Designing a minibinder for an anti-anti-sigma factor

The target is an anti-anti-sigma regulatory factor from Paramagnetospirillum magneticum. Its site is a mostly helical surface with hydrophobic patches and several charged residues.

Target sequence: MDQIQFASFRPWSHKKSRSILTRWATEEFEYHMNISISHQDDTLTVRLDGTMDYTVTSQMNSLISDIGSIKAARVVVDLTKVARVDSVGLGMLHLAKDEIVSNGRHLTLRGASGNVRRLFELTDGDSSFHFE

Starting 87-residue binder: MDEEDEEGSIEIREVRLEVRSKERYVRKIRAIVYAMRFLYQALKRVLENPDDDDEEKIEKILFIVRQILEIFIEYIEMIREIRRRRA

A model of the two together, with the target as the first chain:
């Protein structure tokens, strides 16, 4: 069972300039989403916590690479704690789905509800996502 | 000016962020183009589906159009950010 967590930034020391604004934007940009990966019984479960937008592009690229290197017949992406997916997140998850499905693996979206669920249902013309 | 931004963690530094900002813009453009393809295909399916009643079609169309407009907003904000960095 593997878990990936990104390091949190250090406690903010007092600064006298506009660097507070720059640092806030930088740190929030890099850690808008937490990713946990677990592998059990030929199922790779990826739990996403946070907002799936453009700030997570490099996290998602790393995740796609990790999913490709971990052999499991079933991949579950748990969106229960994902508050929002914008157009960038939509595109990134479809890229991940294409990679998973092209390798003969199954992809399940768990816990997608409301607008997130609707977004993926409407854009999944080949019905390649399974929802639970 | 100021004391320090320390190193020694996995924290992304300001210099790396500038380089990665350009890479992020390219990746964001790729993701936006991919999302637009899927939204356009979804819109085509809704417009061409004879089985939906009019109310259901209108609801789906409005939802999809809102997503497309949000893409344009994201694109505009990206352009404005790039211009800020040139100024």
């Amino acid at each position: 069972m593997d878990q990936i967590q990104f390091a949190s930034f250090r406690p903010w020391s007092h600064k006298k300039s506009r660097s507070i604004l720059t640092r806030w934007a930088t740190e929030e940009f890099e850690y808008h989403m937490n990713i946990s990966i677990s592998h059990q019984d030929d199922t790779l479960t990826v739990r996403l916590d946070g907002t799936m937008d453009y700030t997570v592009t490099s996290q998602m690229n790393s995740l796609i690479s990790d999913i490709g290197s971990i052999k499991a017949a079933r991949v579950v992406v748990d969106l229960t704690k994902v508050a929002r997916v914008d157009s960038v997140g939509l595109g990134m998850l479809h890229l991940a789905k294409d990679e998973i499905v092209s390798n003969g693996r199954h992809l399940t979206l768990r816990g997608a509800s409301g607008n997130v669920r609707r977004l993926f249902e409407l854009t999944d013309g080949d019905s390649s996502f399974h929802f639970e | 000016m100021d004391e320090e931004d320390e190193e020694g963690s996995i924290e992304i530094r300001e210099v790396r962020l500038e380089v990665r900002s350009k890479e992020r813009y390219v990746r964001k453009i790729r993701a936006i183009v991919y999302a637009m393809r899927f939204l356009y295909q979804a819109l085509k399916r809704v417009l061409e589906n004879p089985d939906d009643d009019d109310e259901e079609k209108i609801e789906k169309i409005l939802f999809i159009v809102r997503q497309i407009l949000e893409i344009f907003i994201e694109y505009i904000e990206m352009i404005r950010e790039i211009r800020r960095r040139r100024a």

The binder engages through helix 1, which meets target residues such as Thr57, Met92 and His94, and helix 2, which meets Arg118, Leu119 and Leu122. Nothing here is measured in a lab: every structure and outcome is computed. Mutations always refer to the binder.

The first mutant combines Val19Lys and Arg27Phe, and predicted binding improves. Both sit in helix 1, where position 19 has no consistent target contact. Arg27 rests only against target Thr57, whereas Phe27 also reaches Met60, Asn61, Ile64, Met92 and Leu95 as the pose shifts. An aromatic ring covering this largely hydrophobic patch is the likely explanation, though it isn't tested alone. This becomes the current lead.

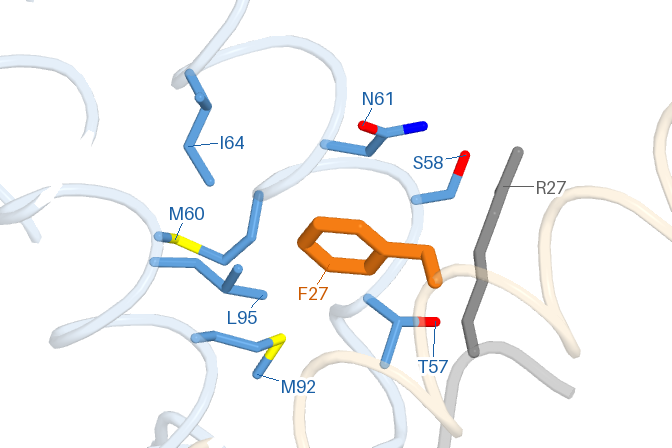
Arg27Phe near target Thr57, Met60, Ile64, Met92 and Leu95, with the old side chain gray, the new one orange and target residues blue. Only one of the repeated predictions is pictured each time, with dashes for its possible hydrogen bonds; the text goes by what most predictions agree on, which may be fewer bonds.

With Ala35Arg and Arg45Gly, the binder is predicted to hold the target far less firmly. No reliable pose emerges. Ala35 sits just off target Ser87 and Gly91, where arginine may not fit, while glycine removes Arg45's hydrogen bond to the target's Leu122 backbone and can destabilize helix 1. Either could be responsible.

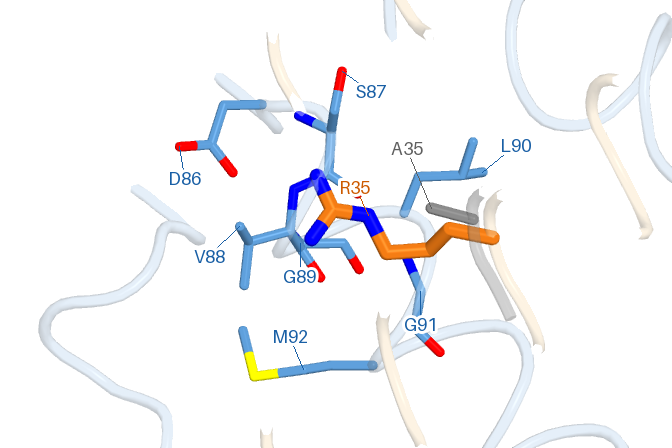
Ala35Arg overlaid on the earlier pose, near target Ser87, Leu90 and Gly91.

Ala35Ile alone gives impaired binding in the model. Isoleucine reaches target Gly91 and His94, but the pose shifts, and binder Arg30, Tyr34 and Leu39 lose contacts with Leu95, Gly91 and Leu90, respectively. The extra bulk apparently props helix 1 away from its seat.

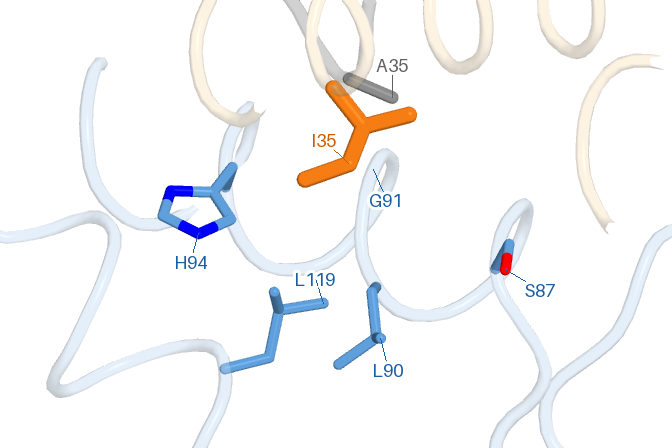
Ala35Ile beside target Ser87, Gly91 and His94.

Ala31Gln with Ile32Tyr weakens predicted affinity. Ala31 lies against target Gly91 and Met92; glutamine trades Gly91 for Val88 and hydrogen-bonds to the Met92 backbone. Position 32 goes from grazing target Val88 to touching Ser87. Meanwhile, binder Phe27 loses Met60, Ile64 and Leu95, which probably outweighs those gains.

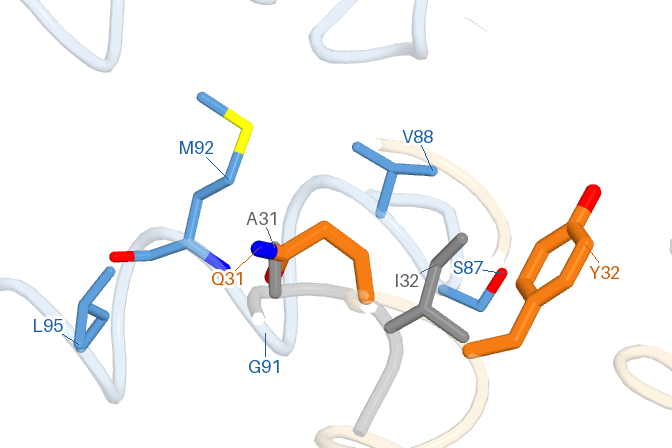
Ala31Gln and Ile32Tyr near target Ser87, Val88, Gly91 and Met92.

Lys60Asp, in helix 2, is predicted to be neutral. Lysine leans against target Leu122, while aspartate forms a salt bridge with Arg118. One interaction seems to substitute for the other, and the current lead keeps lysine.

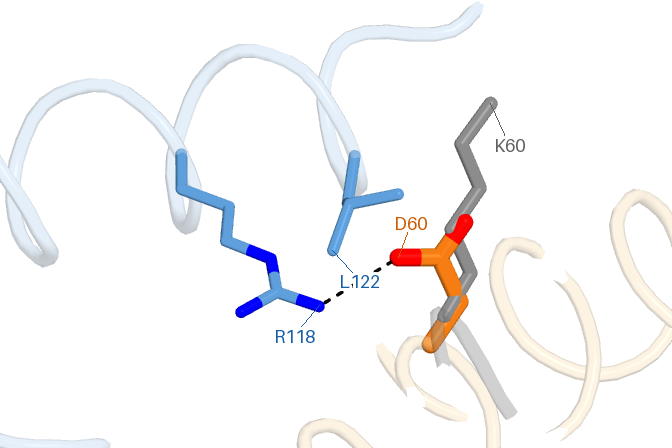
Lys60Asp with target Arg118 and Leu122.

For Phe27Asp plus Glu59Gln, computed affinity falls below the current lead's. Asp27 retains target Thr57 and hydrogen-bonds to Asn61, but abandons the hydrophobic patch. Uncharged Gln59 loses the salt bridge to target Arg118. Both losses plausibly contribute.

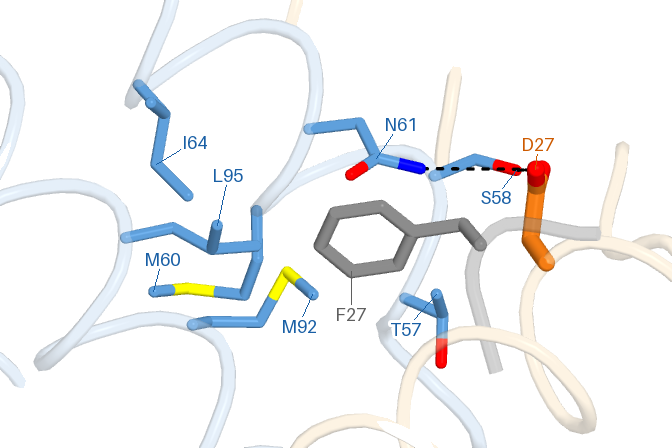
Phe27Asp facing target Thr57, Asn61, Met92 and Leu95.

The next mutant carries Ala31Asn, Tyr34His, Ala42Pro and Ile71Phe, and predicted binding suffers badly. It has no dependable pose, so only the old contacts offer clues. Ala31 is again enlarged, and Tyr34 normally covers target Gly91, His94 and Leu95 while hydrogen-bonding to Asp98. Proline may distort helix 1 where Ala42 meets target Leu122 and Thr123, and phenylalanine may crowd Ile71's place against Ser87 and Val88. Blame can't be assigned.

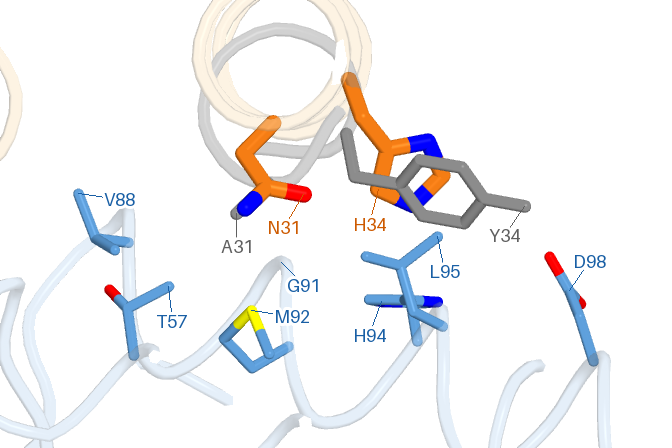
Tyr34His and Ala31Asn near target Gly91, Met92, His94, Leu95 and Asp98.

With Ala31Arg, Arg37Lys, Glu59Asp and Gln67Thr, the modelled grip is weaker. The pose is again uncertain. Arginine may be too large against target Gly91 and Met92, and the shorter residues at 59 and 67 may fall short of target Arg118 and Leu119. Binder Arg37 only brushes Asp98, so it has less to lose.

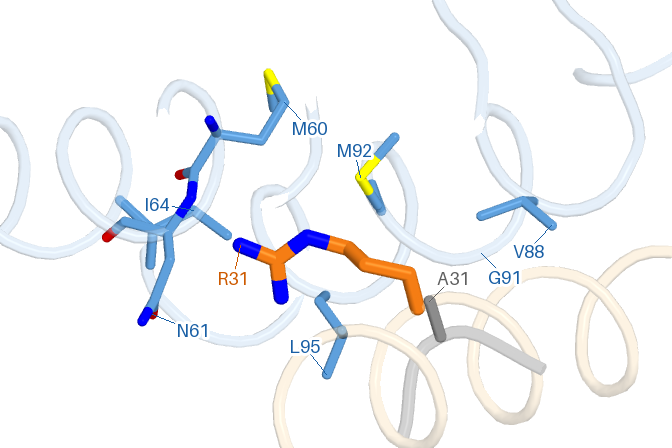
Ala31Arg overlaid on the earlier pose, near target Val88, Gly91 and Met92.

Arg30Gln with Ala31Trp also gives impaired binding in the model. Gln30 loses arginine's contact with target Leu95. Trp31 keeps Gly91 and Met92 and adds Thr57, Val88 and Leu95, but in a different pose. This suggests that the original arrangement has no room for the ring, however much surface it can cover.

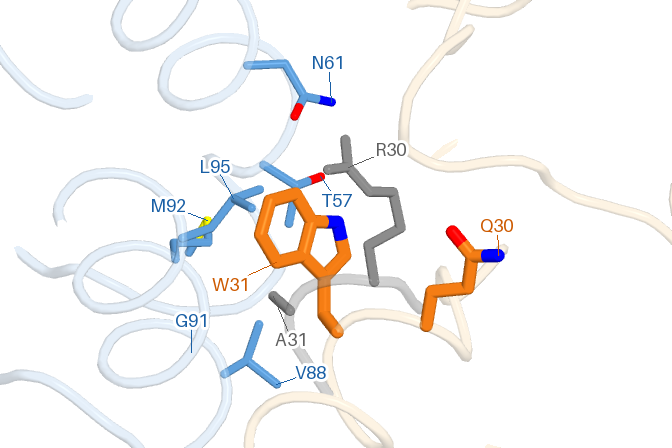
Ala31Trp and Arg30Gln near target Thr57, Gly91, Met92 and Leu95.

Arg24Glu with Tyr40Thr improves predicted affinity. Both are in helix 1. Arg24 hardly reaches target Ser58, whereas Glu24 rests against it and hydrogen-bonds to Thr57 in a shifted pose. A carboxylate suits these hydroxyl-bearing residues, although position 40, without lasting target contact, could act indirectly. Both mutations join the current lead.

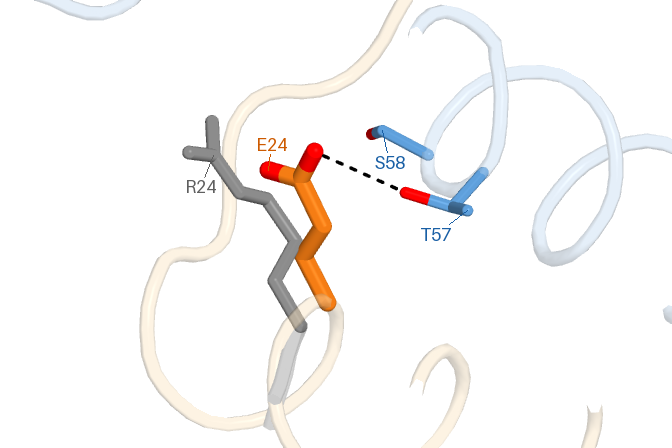
Arg24Glu beside target Thr57 and Ser58.

Arg13Phe with Glu74Gln is neutral for predicted binding. Position 13 makes no regular target contact. In helix 2, Gln74 removes a negative charge near target Asp86 and keeps Val88, but loses Tyr54, while binder Glu24 loses its bond to Thr57. These effects may cancel, and neither mutation is kept.

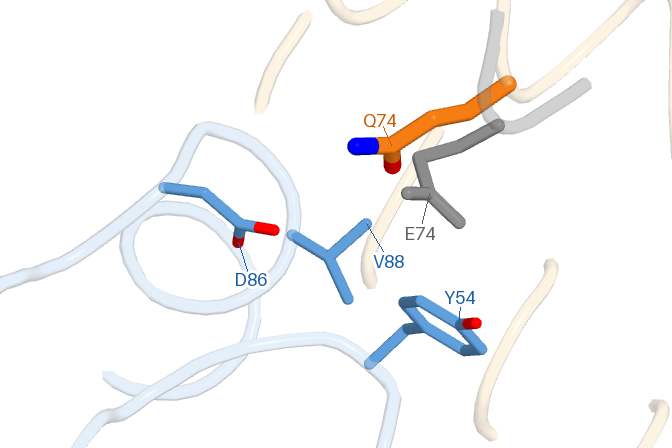
Glu74Gln near target Tyr54, Asp86 and Val88.

With Ile32Val, computed affinity roughly matches the current lead's. Both side chains merely skim target Val88, so trimming a methyl group presumably matters little. Binder Glu24 switches its hydrogen bond from Thr57 to Ser58. Isoleucine stays.

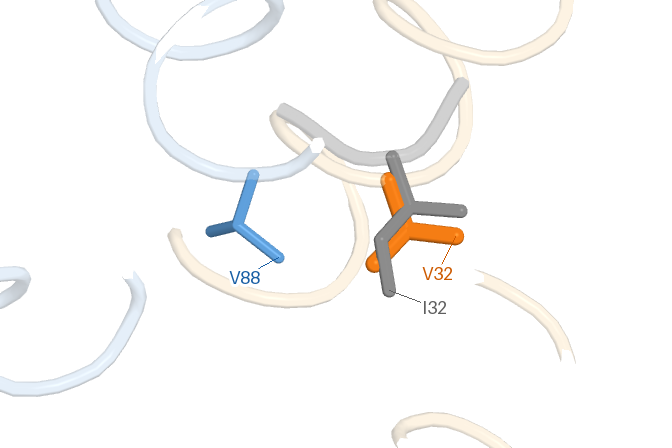
Ile32Val next to target Val88.

Phe38Val, in helix 1, enhances predicted binding. Valine touches the same target residues as phenylalanine, His94 and Thr123. The pose shifts and binder Tyr34 gains a hydrogen bond to Lys97, though it loses Gly91, and binder Glu24 and Lys28 lose Thr57. The smaller side chain may let the helix settle more comfortably, but the contacts don't fully explain the gain. This becomes the current lead.

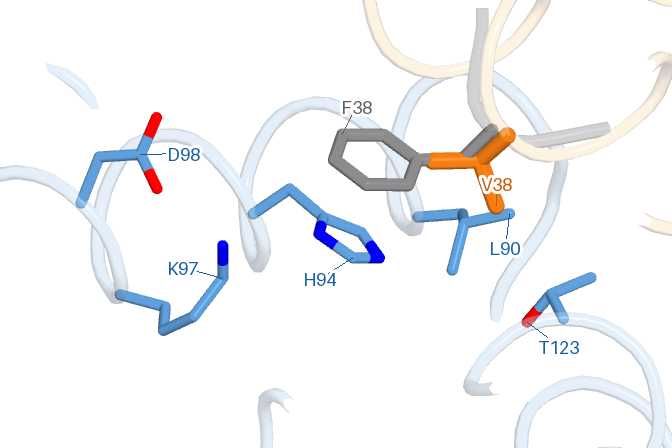
Phe38Val near target His94, Lys97 and Thr123.

With Glu74Asp and Arg86Ala, the binder is expected to hold about as firmly. Asp74 preserves the contacts with target Tyr54 and Val88, with its charge close to target Asp86. Binder position 86, in helix 2, has no persistent contact either way. Little changes at these positions, and the current lead stands.

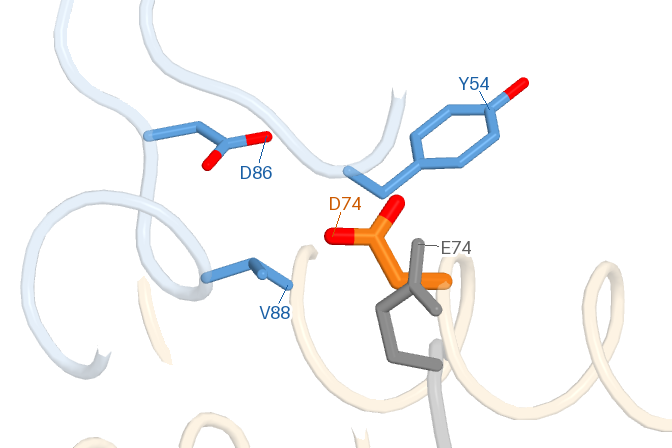
Glu74Asp near target Tyr54, Asp86 and Val88.

Ile12Glu, Ala42Ser, Ile64Leu and Gln67Leu together give improved binding in the model. Ser42 keeps target Thr123 and hydrogen-bonds to the Leu122 backbone, while binder Arg45 gives up that bond and forms a salt bridge with Asp126. In helix 2, position 67 exchanges target Leu119 for Asp86 and keeps its main-chain bond to Ser87. Position 64 stays marginal, and position 12 has no regular contact. The rearranged polar contacts are a plausible cause, but no mutation is isolated. All four enter the current lead.

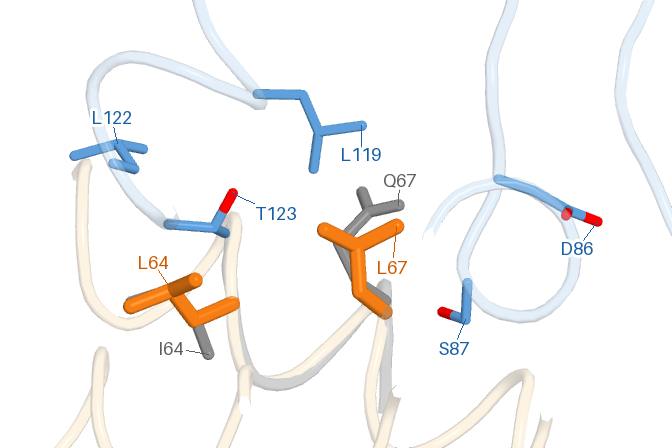
Gln67Leu and Ile64Leu, with the old binder overlaid on the new pose, near target Asp86, Ser87, Leu119 and Leu122.

Ala35Leu sharply weakens predicted affinity. Leucine presses against target Ser87, Leu90 and Gly91, which alanine at most grazes. The pose shifts and helix 2 gains contacts, but binder Arg30 loses Leu95, Tyr34 loses its bond to Lys97, and Val38 loses Thr123. As with isoleucine, bulk here seems to dislodge helix 1.

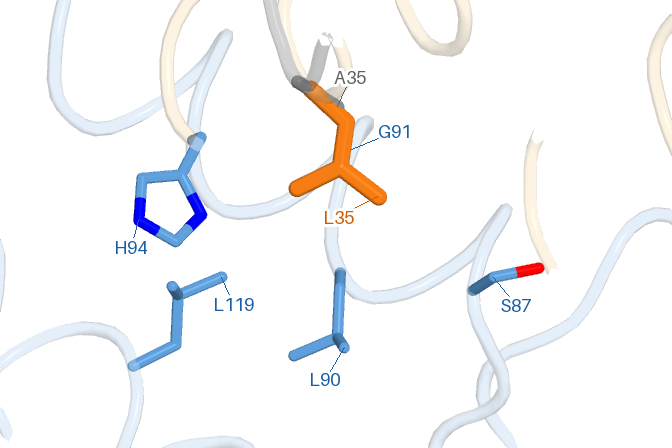
Ala35Leu beside target Ser87, Leu90 and Gly91.

The best design overall carries Ile12Glu, Val19Lys, Arg24Glu, Arg27Phe, Phe38Val, Tyr40Thr, Ala42Ser, Ile64Leu and Gln67Leu. It is predicted to bind far better than the start, with a confidently modelled interface.

Its sequence: MDEEDEEGSIEEREVRLEKRSKEEYVFKIRAIVYAMRVLTQSLKRVLENPDDDDEEKIEKILFLVRLILEIFIEYIEMIREIRRRRA

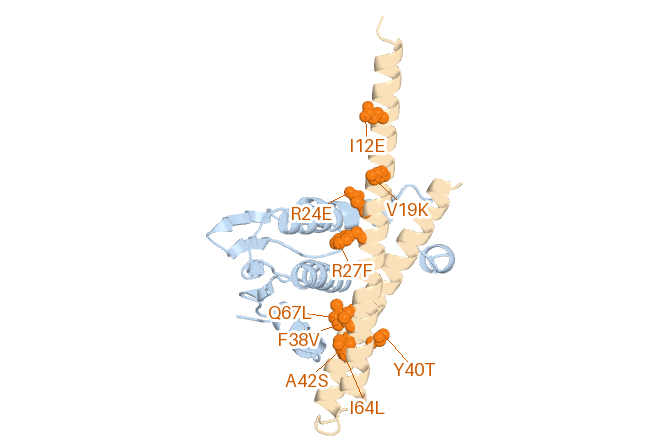
The final complex, with the target pale blue, the binder pale orange and side chains that differ from the start as orange spheres.

For this target, the predictions favor a closely seated helix 1. That means a large hydrophobic residue at binder position 27 over target Met60, Ile64, Met92 and Leu95, alanines at 31 and 35 facing Gly91, and valine rather than phenylalanine at 38. Binder Tyr34 supplies a ring against His94 and Leu95 and hydrogen bonds to Lys97 and Asp98.

Around that core, the favored design pairs binder Glu24 with target Ser58, Ser42 with the Leu122 backbone, Arg45 with Asp126 and Glu59 with Arg118, while binder Phe63 covers Leu119 and Leu122. None of these binder residues is tested alone. Positions 60 and 74 tolerate the substitutions tried.

The predictions argue most clearly against bulk at 35, and probably at 31, although every mutation there comes with others. Charge at 27 and helix-breaking residues at 42 or 45 also look risky. Where the helices lie this close, a side chain that gains contacts of its own can cost its neighbors more.